The surface this nanobody covers on its target, a Clp protease N-terminal domain-containing protein from Alphaproteobacteria, is mostly helical. It takes in the C-terminal helix and the tip of the chain, parts of two nearby helices, and the short loop between those two. Chemically, it mixes glutamates with methionine, valine, leucine and alanine.

The target sequence is: MFGRLKQNFKDMGTIKTLCEAAERIANEAQQKVPGAEHFVLAALELPDGSAMRVFRKLGISREAFAEALREQHRADLRRAGVSEAVIAGSERGVPPLPRPTTLYNAAPSGESLLKGLAALRKRGVSGPLSGVHVLEVVLAMQHGPTIRAFGQLGRDPASVMAATESEMVLAA

The starting nanobody is: QLQLVESGGGLVQAGGSLRLSCTASGSYIGMGWFRQGPGKEREFVAYINWETGGTYYADSVKGRFTISRDNAKNTLYLQMNSLKSEDTAVYYCAARLGPFLRISVWGKGTRVTVSS

Every structure and outcome here is a computer prediction, with binding judged by how a model scores the interface. Numbering runs sequentially along each chain and follows no antibody scheme. All mutations are in the nanobody, and each round is compared with the parent, the best design up to that point.

At the start, the nanobody's F34, F44, Y47 and Y56 lie along the C-terminal helix, and its N49 hydrogen-bonds to target E165. In CDR3, the third binding loop, R96 forms salt bridges with target E136 and E165. Farther along it, F100 and L101 lean on the two nearby helices and their connecting loop, while R102 and I103 meet the end of the target chain.

Round 1 makes N49R/Y56I/F100G, and the design ranks better. R49 replaces the hydrogen bond to target E165 with salt bridges to both E136 and E165, and lies against M161. I56 gives up the tyrosine's contacts with target K57 and A163 and settles on A162, E165 and S166. The F100 ring had rested on target L120, R123, E136 and V137, whereas G100 hydrogen-bonds to E136 through its backbone, perhaps because the main chain can now come closer. Nanobody Y47 also gains a hydrogen bond to E165. The credit cannot be divided among the mutations, and all three carry forward.

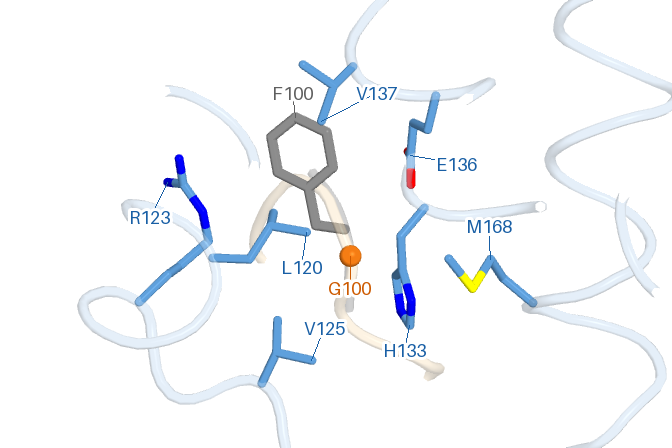
F100G beside target L120, R123, E136 and V137, with the old side chain in gray, the new residue in orange and the target in blue. In every panel, a dashed line is a polar contact in that particular model; the text counts only contacts that most of the models share.

In round 2, R49Y/R96K scores far below the parent. Both arginines had paired with target E136 and E165. Tyrosine removes one positive charge, and lysine keeps the other but lacks arginine's broad, flat array of hydrogen-bond donors. Poorer pairing with the glutamates is plausible, although the model cannot place this variant reliably. The parent stays.

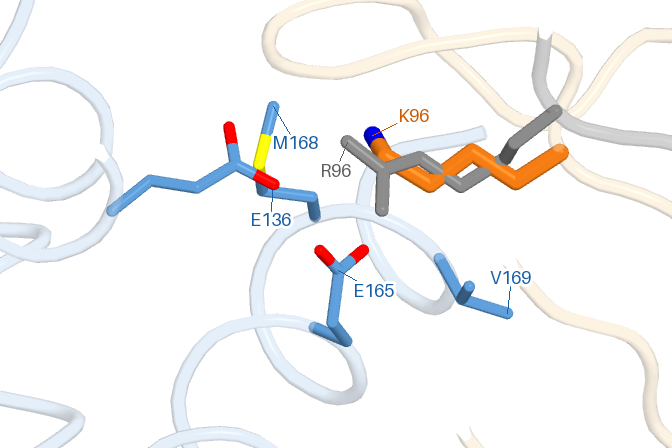
R96K with target E136, E165, M168 and V169.

Round 3 tries R96W/G98Y/R102N, and computed binding goes down sharply. Tryptophan cannot replace the salt bridges of R96, tyrosine adds a ring where glycine only brushed target R123, and the arginine that bonded to the backbone of target E167 is gone. With no dependable structure for the variant, lost charge and crowding remain guesses.

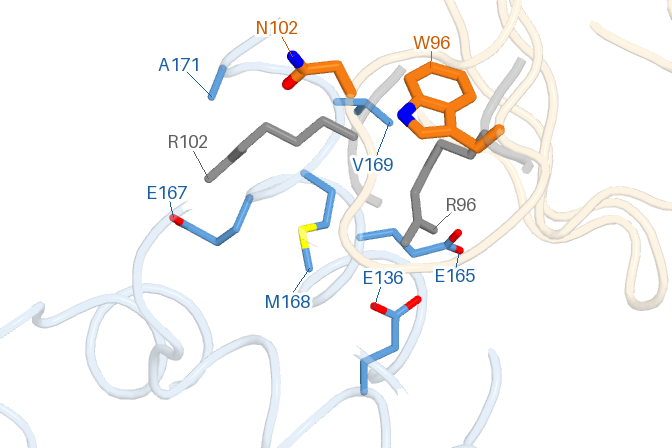
R96W and R102N overlaid on the parent's pose, near target E136, E165, E167 and M168.

G98P/P99G, in round 4, ranks far lower. In the parent, P99 rests against target R123 and G98 grazes it. The swap moves the most constrained residue into the place of the most flexible, so it may well reshape CDR3, but the prediction settles on no clear binding mode to confirm that.

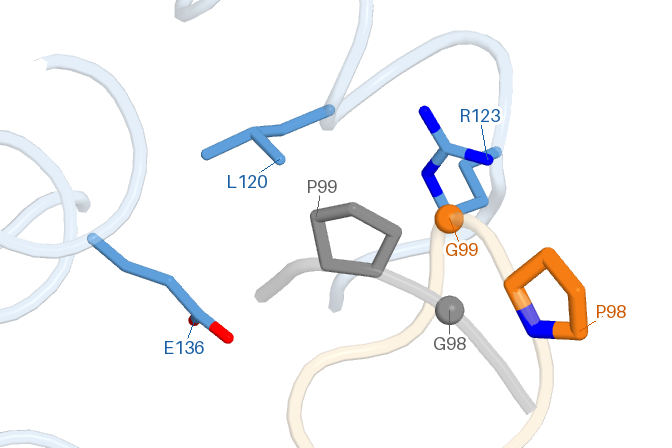
G98P/P99G laid onto the parent's pose, with target L120, R123 and E136.

Round 5 brings R49M/P99D/I103L, which is far inferior by the score. Methionine cannot make the salt bridges of R49, aspartate replaces the proline lying against target R123, and leucine alters the shape that fitted target V169 and A172. Making the nanobody more negative near two glutamates seems unfavorable, though the variant's placement is too uncertain to say more.

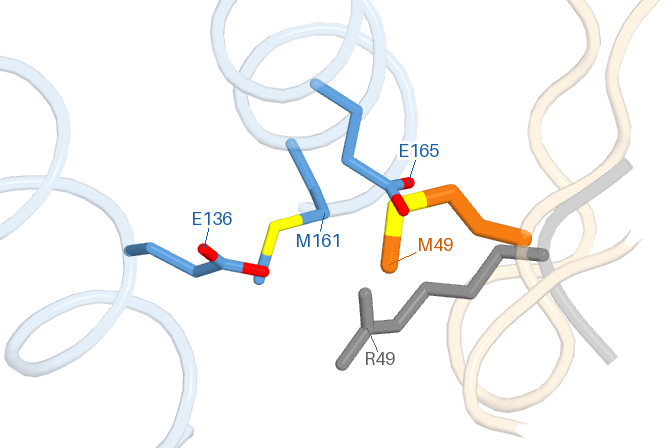
R49M superposed on the parent's pose, beside target E136, M161 and E165.

With L101R/R102N in round 6, computed binding goes up. L101 had made nonpolar contact with target R123 and V125, and R101 instead hydrogen-bonds to the backbone of G124. N102 gives up the arginine's bond to the target E167 backbone, nestles against S126 and M168, and bonds to S126 through its own backbone. Nanobody P99 loses its hold on R123, but G100 gains a main-chain to main-chain hydrogen bond with S126. The pair seems to let CDR3 lie closely along the target's loop, and both mutations join the parent.

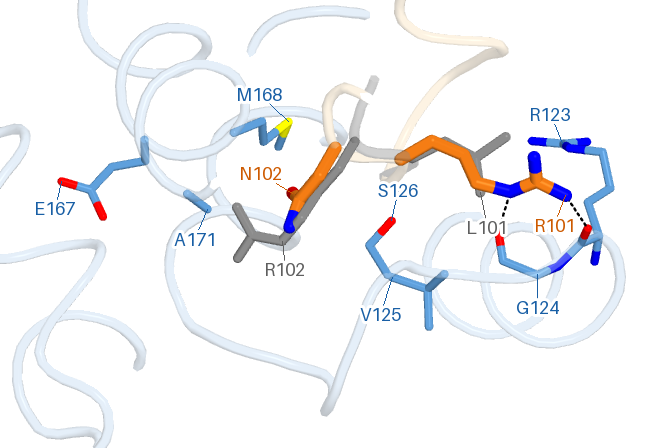
L101R/R102N beside the target's G124, V125, S126 and M168.

Round 7 introduces R49N/G54S and scores above the parent. By this stage R49 bridges only to target E165, while still touching M161. The restored asparagine sits against E165 and hydrogen-bonds to it, and S54 lightly touches target A158 and A162, where glycine had no steady contact. These small changes do not clearly explain the gain, but they show that position 49 need not be charged in this setting. Both mutations are kept.

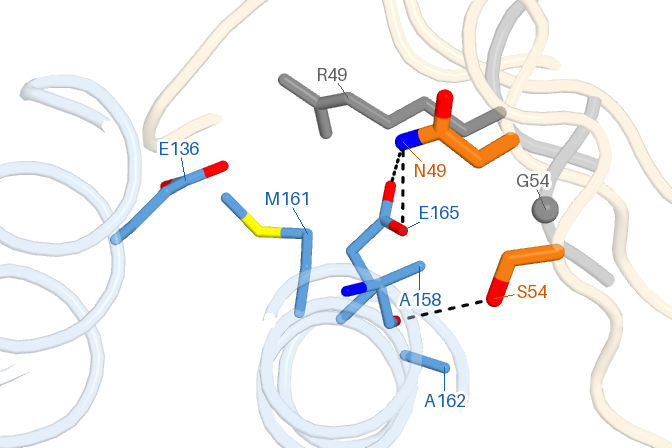
R49N/G54S with target A158, M161, A162 and E165.

In round 8, P99H/G100D/N102L ranks far worse. It replaces both residues whose backbones bond to target S126, along with the proline before them. Aspartate at 100 would also bring a negative charge close to target E136. No trustworthy complex emerges, so repulsion and a distorted loop are only inferences.

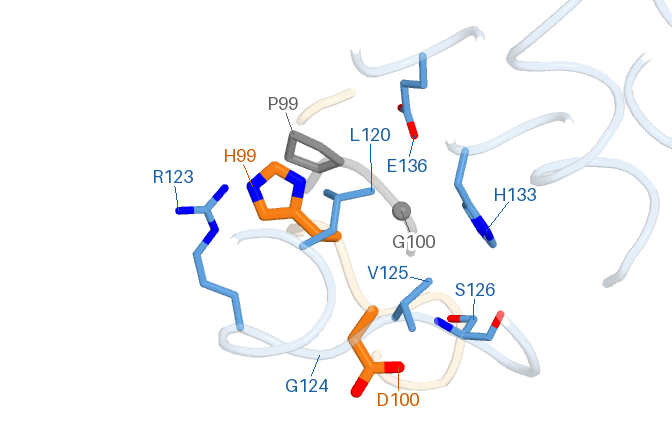
P99H and G100D overlaid on the parent's pose, near target R123, S126, H133 and E136.

Round 9 makes R101G/N102G, and computed binding falls steeply. R101 only skims the target's loop in the current parent, but N102 is well seated on S126 and M168. The glycines keep just glancing contacts, and the bonds to S126 from positions 100 and 102 both disappear. New contacts from P99 to target E136 and from the G100 backbone to H133 do not compensate. Three consecutive glycines probably leave the loop too mobile.

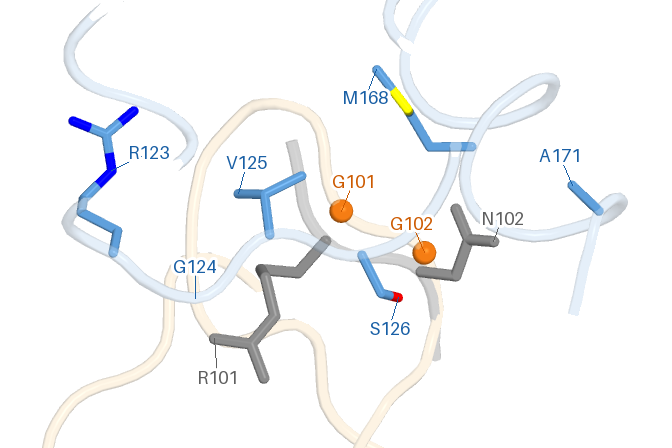
R101G/N102G beside target V125, S126 and M168.

R96E/R101L/N102D, in round 10, scores far below the parent. Glutamate at 96 would face the target's E136 and E165, the former partners of the arginine, and the other two mutations make CDR3 more negative still. Repulsion is the natural reading, though the model finds no convincing arrangement for the two proteins.

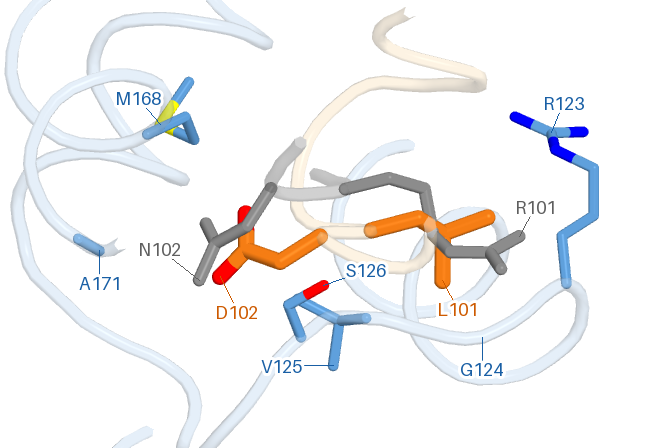
R101L and N102D laid onto the parent's pose, with target V125, S126 and M168.

Round 11 tests I29Y/R101L/N102R, which ranks much lower. Y29, like the isoleucine before it, hardly reaches the target. L101 finds hydrophobic partners in target L120 and V125, and R102 bonds to the backbone of S126. However, the close fit of N102 against S126 and M168 is lost, as are the main-chain bond from G100 to S126 and the contact of I56 with target A162. The added nonpolar contact seems a poor trade for these.

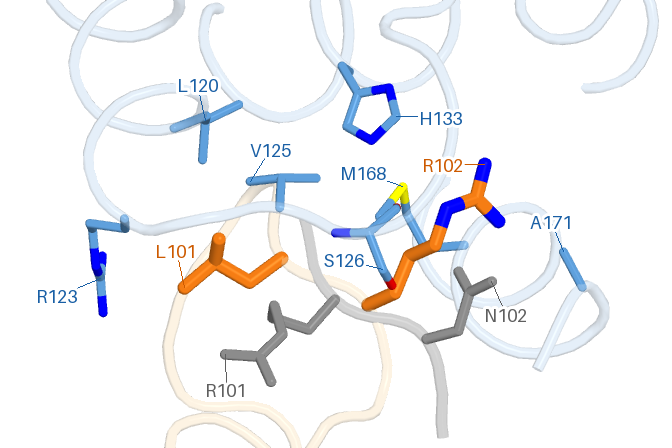
R101L and N102R among target L120, V125, S126 and M168.

In round 12, W50G/P99G is far inferior by the score. W50 has no steady contact with the target, and P99 only grazes L120, G124 and E136, yet the whole nanobody shifts. Its F44 leaves target V169 and L170 for target K57, and its F34 moves from A172 onto the vacated pair. One or both of the mutated residues may support the shape of the binding surface from within.

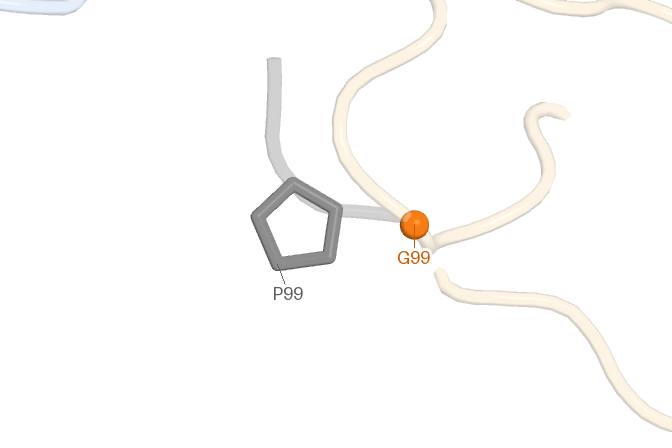
P99G with the parent laid onto the new pose, where no target residue is near enough to draw.

Round 13 makes N49H/S54W/N102H and ranks far worse. W54 now lies against target A158 and A162, while neighboring I56 loses A162. H102 keeps the asparagine's contacts and adds target A171. H49, however, loses the hydrogen bond to target E165 and scarcely reaches it. That bond is a reasonable suspect, although any of the three larger side chains could contribute.

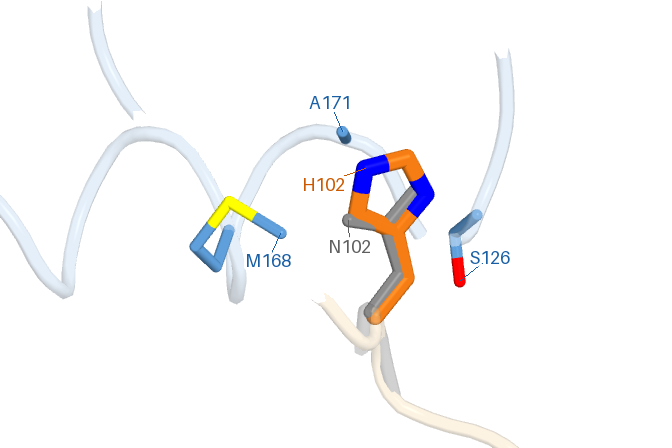
N102H with target S126, M168 and A171.

With R96L/R101S/I103M in round 14, computed binding drops a long way. Leucine might preserve nonpolar contact with target M168, but it cannot pair with E136 or E165 as R96 does. The light contacts of R101 and the fit of I103 against target A172 are also at stake. The variant has no reliable docked structure, and the missing salt bridges are simply the likeliest cause.

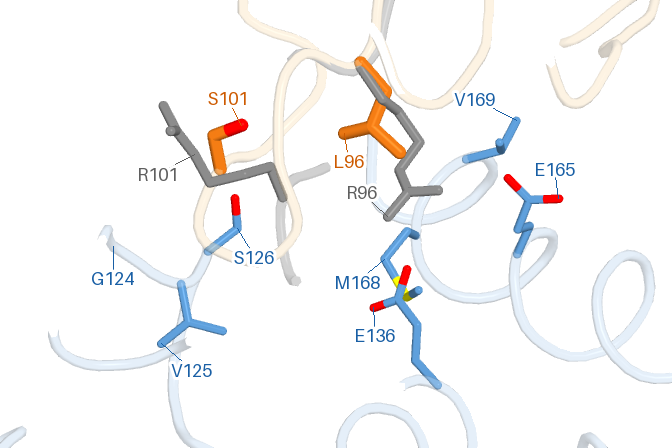
R96L and R101S superposed on the parent's pose, near target S126, E136, E165 and M168.

Round 15 applies R101L/N102R, restoring the starting residues at both sites, and scores far below the parent. L101 returns to target V125, R102 reaches back to the E167 backbone, and G100 loses its main-chain bond to target S126. This mirrors round 6, and it shows that the pair can cause a large drop without the I29Y that accompanied it in round 11.

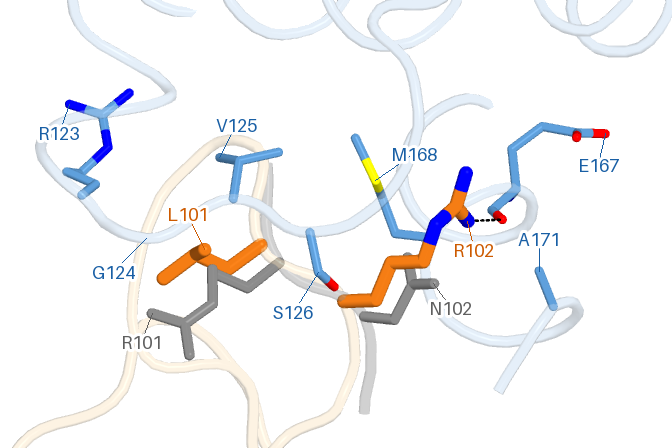
R101L/N102R beside target V125, S126, E167 and M168.

I56T/R96N/N102Y, in round 16, ranks far lower. Threonine offers less nonpolar surface than I56 to target A162, E165 and S166, asparagine at 96 is short and uncharged, and tyrosine is bulky for the site between target S126 and M168. As with every replacement of R96 so far, the model cannot position the nanobody with confidence.

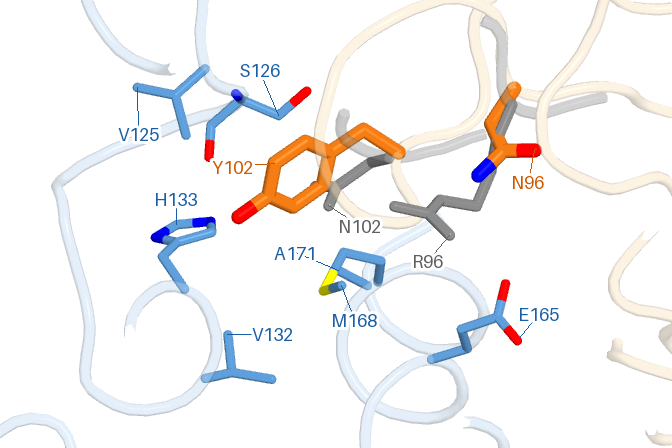
R96N and N102Y overlaid on the parent's pose, with target S126, H133, E165 and M168.

Round 17 makes P99G/N102R, and computed binding goes down sharply. G99, like the proline, makes only faint contact. R102 touches target M168 and A171 and bonds to the E167 backbone, but gives up S126, and nanobody N49 sits less closely against target E165. Here arginine at 102 accompanies a drop even with R101 retained, although P99G also appears in two other low-ranking variants and may share the blame.

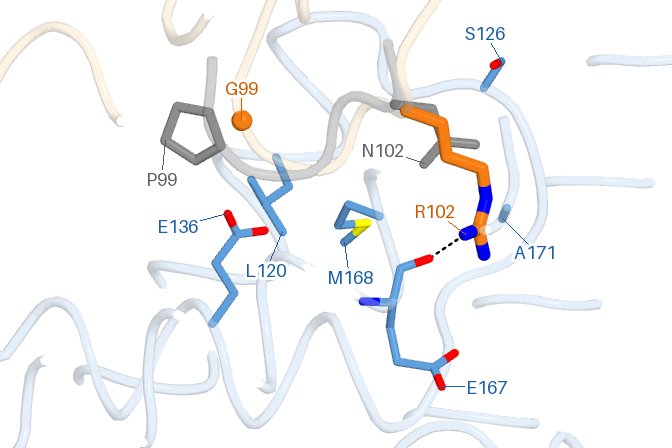
P99G/N102R with target L120, S126, E136, E167 and M168.

The best design overall is the one from round 7, which ranks far better than the start and has a confidently predicted interface. It carries G54S/Y56I/F100G/L101R/R102N, with position 49 back at its original asparagine.

Its sequence is: QLQLVESGGGLVQAGGSLRLSCTASGSYIGMGWFRQGPGKEREFVAYINWETGSTIYADSVKGRFTISRDNAKNTLYLQMNSLKSEDTAVYYCAARLGPGRNISVWGKGTRVTVSS

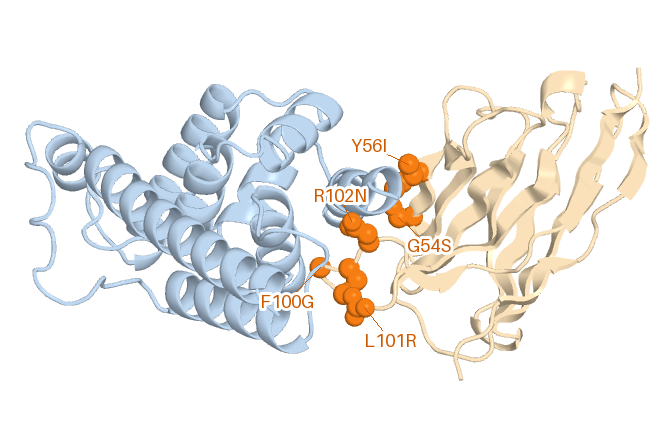
The final complex, with the target in pale blue, the nanobody in pale orange and the side chains that differ from the start as orange spheres.

The predictions favor a binder that meets three features of this target. The first is the acidic pair, E136 and E165. Arginine at nanobody position 96 bridges both, while N49 and Y47 add hydrogen bonds to E165. R96 is never mutated alone, but every variant lacking it ranks far worse, including the one with lysine.

The second is the target's loop around S126, which is best met by the nanobody's backbone. Glycine at 100 bonds to both S126 and E136, and a compact, neutral asparagine at 102, paired with arginine at 101, fits against S126 and M168. The third is the C-terminal helix and tip, which suit hydrophobic side chains: I56 over target A162 and S166, F44 and Y47 over V169, and F34, I103 and W106 around A172. Of these, the aromatic residues are never varied, so their support comes from the modelled contacts alone.

The predictions disfavor variants that put acidic residues into CDR3, restore leucine and arginine at 101 and 102, or place glycine at 99, 101 and 102, though each of these is seen only in combination. P99 and W50 are safest left in place despite their scant contact with the target. Larger side chains that add contact do not appear to pay when the hydrogen bonds to target S126 or E165 are lost along the way.